# Fitting a nanobody to a DUF86 protein

How can a binder cover oily side chains without stranding the charges beside them? That is the problem at this mostly helical site on a DUF86 domain-containing protein from an unclassified Zunongwangia, where isoleucines lie among acidic and basic residues. All structures and binding effects described here are computed, not measured.

Target sequence: MKNSLGYIQDMLEHISYIKDFLFDVSEEELSKNKEKEFAIIRSFEVIGEAGKKVDKHLKLKYPGIPWRKMAGFRDILIHDYDRVITEILWITATKELPPLKAQLLQIIEDES

Starting nanobody (VHH): EVQLVESGGGLVQAGGSLRLSCVASGIIDDSTYLAWYRQPPGNERDWVATIYYDIIYYADSVKGRFTVSRDNAKNTLYLQMNSLEPEDTATYYCWDKFENIWGQGTLVTVSS

Co-folded model of the target and the binder:
């Protein structure tokens, strides 16, 4: 059974994948690349699933992290919105992930 | 424990206007993914509009007639509905996607 620090490492790994997928890529270029969109969606799903599995005690220690919102990344494709999915993926990746990465790295430093 | 409460529904003549409100018990900001859905009598819940950061999208059936907005200082999401048609008759719900929280709904009836 993977422990909470392992789940946090999974989250960090997939944040890094998304960053790599978007390196030197415009939002318009992303909208024309279904393979890349699906890869980013899958990484968001992993981030959300791993976030759900982090121990409650650890989550209470770091209440500034939006744990429930992050778990919601598992369902980033919920409901009919195919024409908007690229923009949702883009803005979530560019606005939400950098501060989240910093917070998760701090957990690794504090707890190891 | 975030709760969403809709209000402003009622009976209105075709061609009329209504403004719906959705008040959150917690903080709403640009990073909050908010949407309006509606459920016509005897039908499934249909997407109406989304607001998330500077992303604003509408279903084709309401585009040009409905306007979504939010007031972060009041933790309130709005739906301005103009040029109402009998087909707009539904219970209207607000939804926070990443928290996966729905309001109780407010009924809008548009008479011909």
């Amino acid at each position: 059974m993977k422990n909470s620090l392992g789940y946090i490492q999974d989250m960090l790994e997939h944040i890094s994948y998304i960053k790599d997928f978007l390196f030197d890529v415009s939002e318009e270029e992303l909208s024309k690349n279904k393979e890349k969109e699906f890869a980013i969606i899958r990484s968001f799903e992993v981030i959300g699933e791993a976030g759900k599995k982090v121990d409650k005690h650890l989550k209470l220690k770091y209440p500034g992290i939006p744990w429930r919102k992050m778990a919601g990344f598992r369902d980033i494709l919920i409901h009919d919105y195919d024409r908007v999915i690229t923009e949702i993926l883009w803005i979530t990746a560019t606005k939400e992930l950098p501060p989240l990465k910093a917070q998760l790295l701090q957990i690794i430093e504090d707890e190891s | 424990e975030v709760q969403l409460v809709e209000s402003g529904g009622g009976l209105v003549q075709a061609g009329g206007s209504l403004r719906l409100s959705c008040v959150a018990s917690g903080i709403i900001d640009d990073s909050t993914y908010l949407a309006w859905y509606r459920q016509p009598p005897g039908n499934e819940r249909d997407w109406v509009a989304t607001i998330y950061y500077d992303i604003i999208y509408y279903a084709d059936s309401v585009k040009g007639r409905f306007t979504v907005s939010r007031d972060n200082a009041k933790n309130t999401l709005y739906l301005q509905m103009n040029s109402l048609e009998p087909e707009d008759t539904a219970t209207y719900y607000c939804w926070d996607k990443f928290e996966n929280i729905w309001g109780q709904g407010t009924l809008v009836t548009v008479s011909s």

Numbering runs sequentially along each chain, not by an antibody scheme.

## Step 1: E99M

Would E99M, in CDR3, strengthen the binder's grip?

Result: Yes, predicted binding strengthens, and E99M is carried forward. Methionine gives up a salt bridge to target R68 but keeps the backbone hydrogen bond and packing there, and also reaches target K69. Binder E1 takes over the salt bridge, while binder I101 settles against R68. Methionine plausibly suits the hydrocarbon stems of these basic residues.

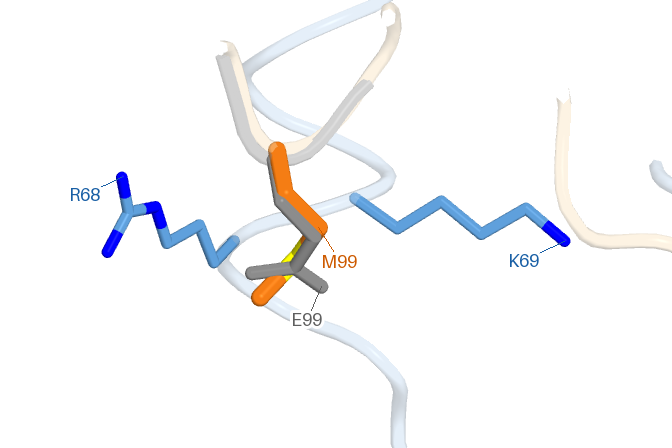
E99M, with the old side chain gray, the new one orange, and target R68 and K69 blue. The close-ups each come from a single predicted structure, whose polar contacts are dashed; the text follows the consensus of the predictions, so the two can differ.

## Step 2: Y53E

How does Y53E, in CDR2, compare with the running best?

Result: It is predicted to underperform badly and is dropped. Tyrosine lies against target I91, K95 and E96, hydrogen-bonding to the last. The variant cannot be placed reliably, but glutamate would remove the ring and might repel E96.

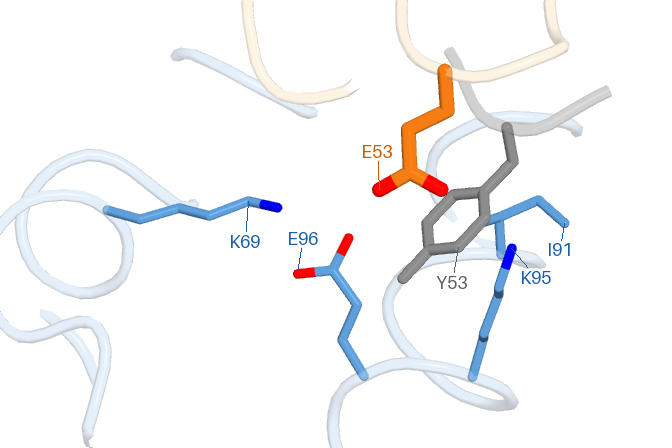
Y53E with target I91, K95 and E96.

## Step 3: Y52D/Y57F/I101V

How would binding shift if the binder took on Y52D/Y57F/I101V?

Result: It is expected to weaken sharply, so the running best stands. Beforehand, CDR2's Y52 touches target I91 and hydrogen-bonds to T92, while binder Y57 and I101 meet target V84 and R68, respectively. No dependable pose emerges afterward. Charged aspartate beside an isoleucine is a suspect, but its effect is not isolated.

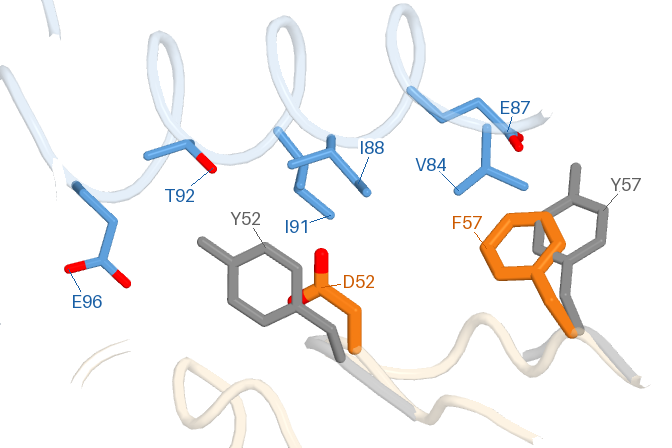
Y52D and Y57F laid onto the earlier pose, near target V84, I91 and T92.

## Step 4: I101K

What's the binding verdict on I101K, in CDR3?

Result: Unfavorable, with weaker predicted binding, so isoleucine stays. It rests against target R68, whereas lysine finds no lasting contact, perhaps because the two positive charges repel.

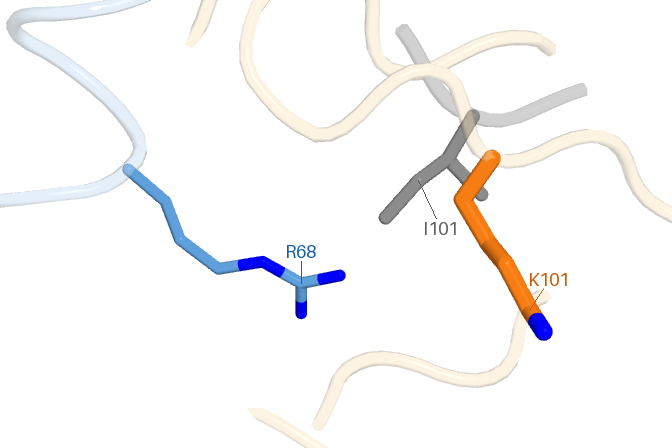
I101K beside target R68.

## Step 5: Y57V

Suppose Y57V is introduced in CDR2. What happens to binding?

Result: Predicted binding stays about level, and the change is not kept. Both side chains touch target V84, suggesting the ring is dispensable here. Binder Y58 gains a backbone hydrogen bond and binder D60 a salt bridge, both to target R83, without evident net benefit.

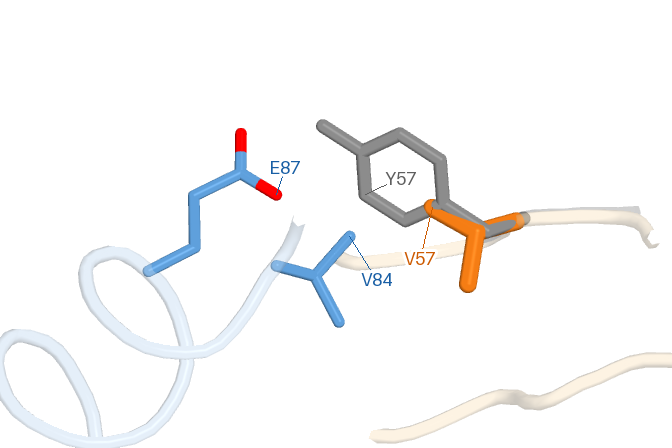
Y57V with target V84 and E87.

## Step 6: S31Y

Would S31Y, in CDR1, tighten the grip?

Result: No, the modelled grip weakens greatly, and serine stays. Tyrosine keeps the backbone hydrogen bond to target K69 and reaches target E96, but loses serine's side-chain bond to K69. Binder Y52 gains a hydrogen bond to E96, while binder E1 loses its salt bridge. A small polar group seems to fit better.

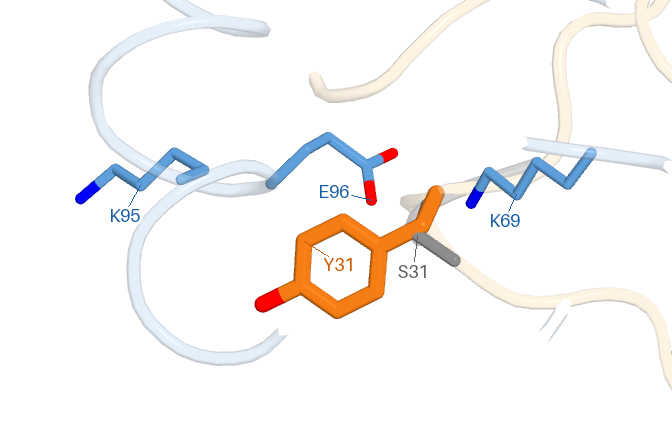
S31Y with target K69, K95 and E96.

## Step 7: S31R/D54N/W95F

How does S31R/D54N/W95F, one change in each CDR, compare with the running best?

Result: It is predicted to underperform and is set aside. Arginine touches target E96 but loses serine's hydrogen bonds to target K69. Binder position 54 only grazes target I91 either way, and phenylalanine fails to hold tryptophan's contact with target I78. Either loss could contribute.

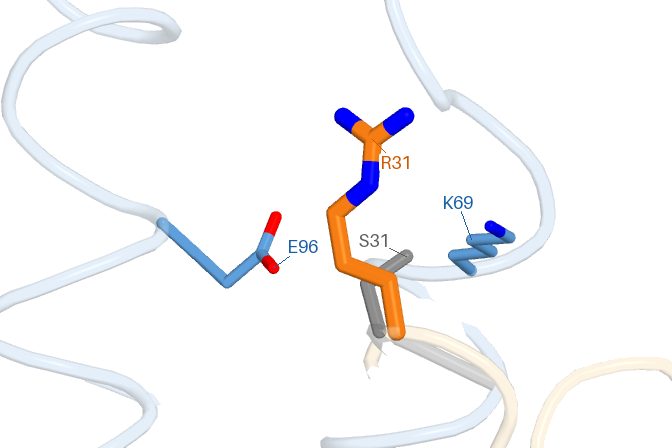
S31R with target K69 and E96.

## Step 8: K97Y

How would binding shift with K97Y, in CDR3?

Result: It is predicted to weaken, so lysine stays. Tyrosine retains the packing on target I76 and the hydrogen bond to its backbone, adding both kinds of contact with target D75. Elsewhere, binder Y52 gains target I88 and binder E1 loses its salt bridge. These contacts do not clearly explain the decline.

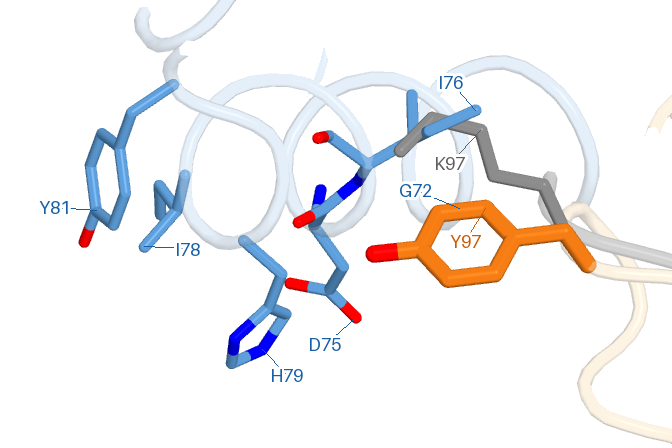
K97Y with target D75 and I76.

## Step 9: F98L

What's the verdict on F98L, in CDR3?

Result: Favorable, with stronger predicted binding, and F98L joins the running best. Leucine touches target K69 and F73, as phenylalanine does. Binder Y33 and Y52 gain packing on target F73 and I88, respectively, and binder Y57 trades target V84 for a hydrogen bond to R83's backbone. Although binder K97 and M99 lose some contact, the smaller side chain may let the loops seat better.

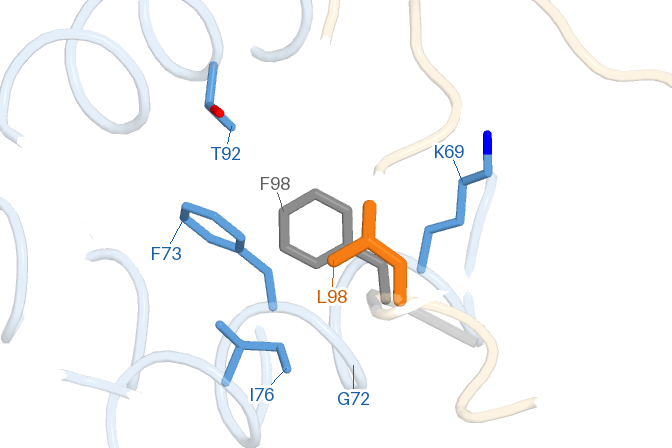
F98L with target K69, F73 and I76.

## Step 10: Y53R/K97L/L98G

Suppose the binder takes on Y53R/K97L/L98G. What happens?

Result: Predicted binding falls steeply, and none is kept. Without a trustworthy pose, the new contacts are unknown. The changes remove the tyrosine bonded to target E96, the lysine now paired with target D80, and the leucine against target K69 and F73. Any could matter.

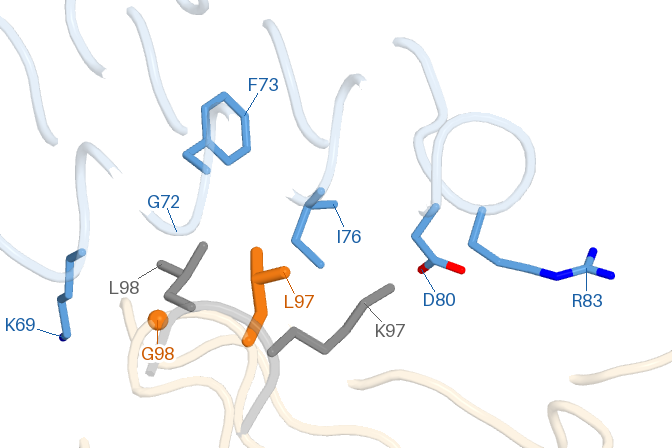
K97L and L98G laid onto the earlier pose, near target K69, F73, I76 and D80.

## Step 11: K97L

Would K97L alone strengthen the grip?

Result: No, the computed grip is far weaker, and the running best stands. Leucine still touches target I76 but cannot form lysine's salt bridge to target D80, and binder W95 loses contact with I76. Nothing appears to compensate.

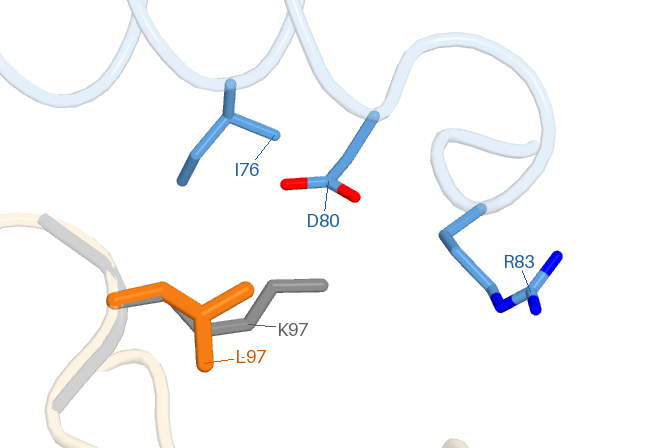
K97L with target I76, D80 and R83.

## Step 12: Y33F/Y57R/K97L

How does Y33F/Y57R/K97L compare with the running best?

Result: It is predicted to outperform it, and all three changes carry forward. In CDR1, F33 keeps target I88 and swaps F73 for I76. Binder R57 keeps target I85 and moves its hydrogen bond from the backbone of target R83 to that of D82, despite lying near R83's positive charge. Binder L97 forfeits the salt bridge but now touches target R83 as well as I76. Since K97L alone fares badly, its effect probably depends on its companions, though their shares cannot be separated.

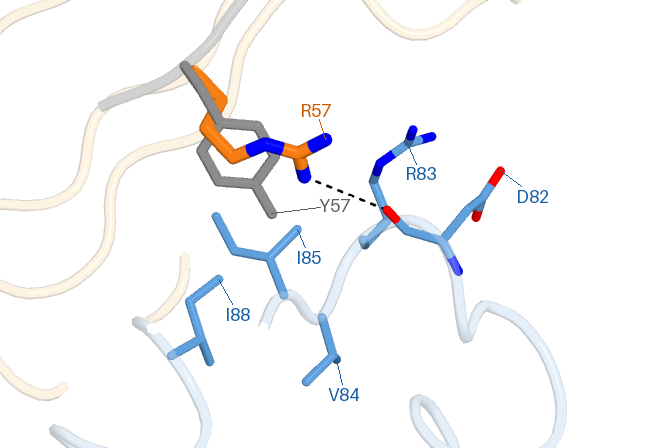
Y57R with target D82, R83 and I85.

## Step 13: I55F

How would binding shift with I55F, in CDR2?

Result: It is expected to weaken greatly, so isoleucine stays. The ring keeps target E87 and I88 but trades I91 for I85. Binder R57 leaves target D82 for a salt bridge with E87, and binder W47 loses target R83. The extra bulk may disturb the surrounding fit.

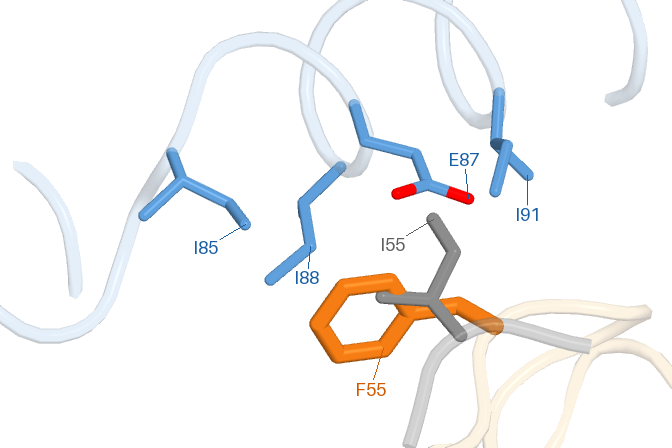
I55F with target I85, E87, I88 and I91.

## Step 14: L98A

What's the verdict on L98A?

Result: Unfavorable, with much weaker predicted binding, and it is discarded. Leucine now spans target K69, F73 and I76, while alanine reaches only K69. The pose shifts and binder F33 loses target I88, suggesting that leucine helps hold the binder in place.

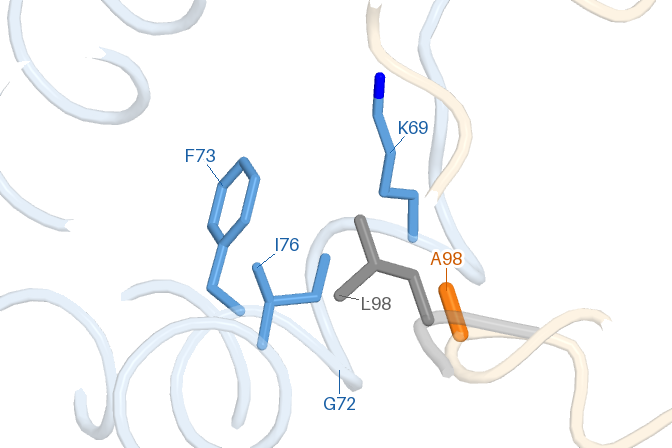
L98A with target K69, F73 and I76.

## Step 15: L98T

Suppose L98T is introduced. What happens to binding?

Result: Modelled binding drops sharply, and leucine stays. Threonine touches target K69 and G72 but misses F73 and I76, probably being too short and polar for that patch. A new salt bridge from binder D29 to K69 does not rescue it.

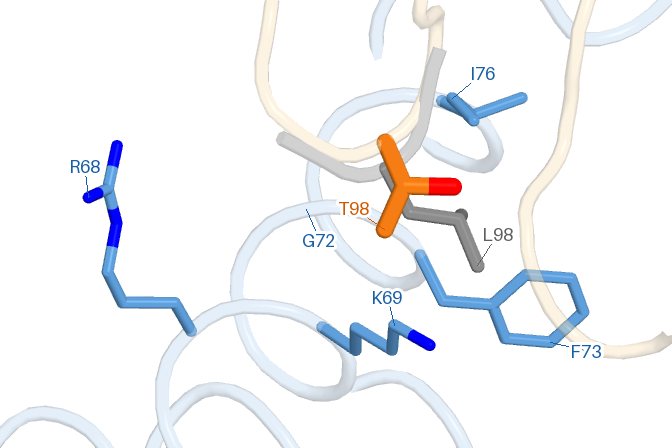
L98T with target K69, G72, F73 and I76.

## Step 16: I55R/R57Y/L98I

Would I55R/R57Y/L98I improve the grip?

Result: No, the predicted grip is far weaker, and the set is dropped. It alters the binder's partners for target I88 and I91, for D82, and for F73, and yields no reliable pose. Burying R55's charge among isoleucines could be costly, but the cause is unresolved.

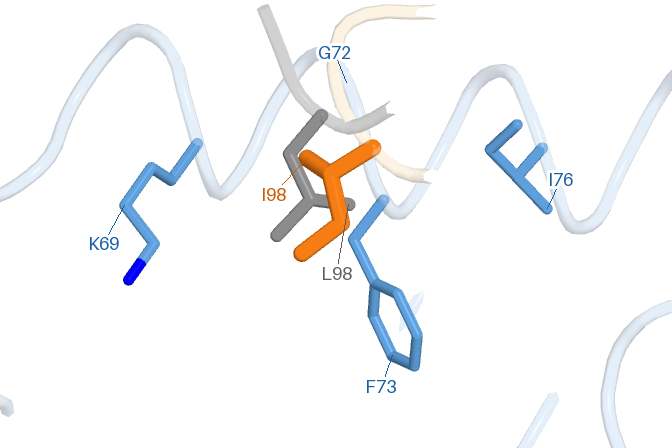
L98I with target K69, F73 and I76.

## Step 17: S31G/I55L/L98I

How does S31G/I55L/L98I compare with the running best?

Result: It is predicted to fall far short and is not kept. Glycine bonds to target K69 through its backbone in place of serine's hydroxyl. Binder L55 loses target I91, and binder I98 loses target F73. Branching may matter even at equal size, although no change is isolated.

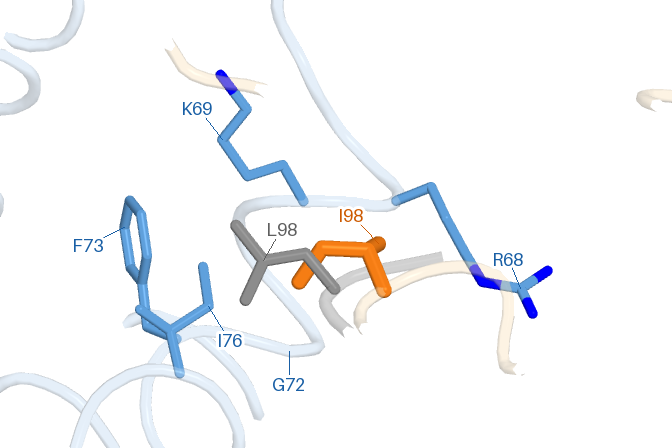
L98I with target R68, K69, F73 and I76.

## Step 18: L97H

How would binding shift with L97H?

Result: It is expected to weaken greatly, so leucine remains. Histidine keeps target I76 but loses R83, while binder R57 loses its bond to target D82 and binder W95 leaves target D80. A polar ring may fit this arrangement poorly.

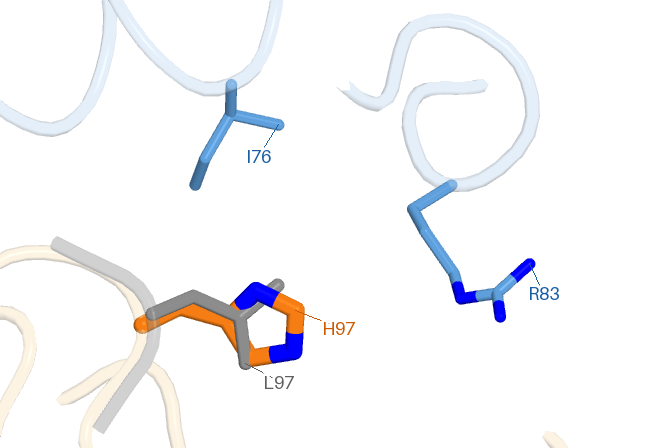
L97H with target I76 and R83.

## The overall best

The design from step 12 carries Y33F/Y57R/K97L/F98L/E99M. It is predicted to bind far better than the start, with a confidently modelled interface.

Final sequence: EVQLVESGGGLVQAGGSLRLSCVASGIIDDSTFLAWYRQPPGNERDWVATIYYDIIRYADSVKGRFTVSRDNAKNTLYLQMNSLEPEDTATYYCWDLLMNIWGQGTLVTVSS

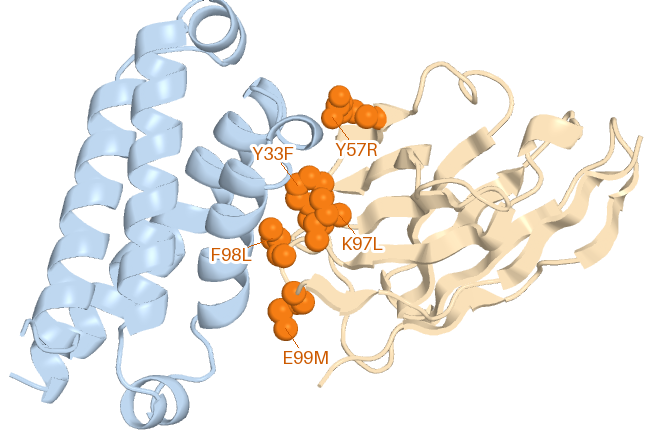
The final complex, with the target pale blue, the binder pale orange, and side chains that differ from the start as orange spheres.

## What this target wants

In CDR3, the predictions favor nonpolar side chains of particular shapes: leucine at 98 against target K69, F73 and I76, and methionine at 99 along target R68. Binder L97 is favored only in the company of F33 and R57.

In CDR2, they favor keeping Y52 and Y53, whose rings cover target I91 while hydrogen-bonding to target T92 and E96, respectively. Binder I55 completes that patch, and CDR1's small, polar S31 suits target K69.

They argue against glutamate at binder position 53, lysine at 101, bulk at 31, aromatic rings at 55 or 97, and short side chains at 98. An added hydrogen bond or salt bridge does not by itself promise better predicted binding, especially when packing is lost.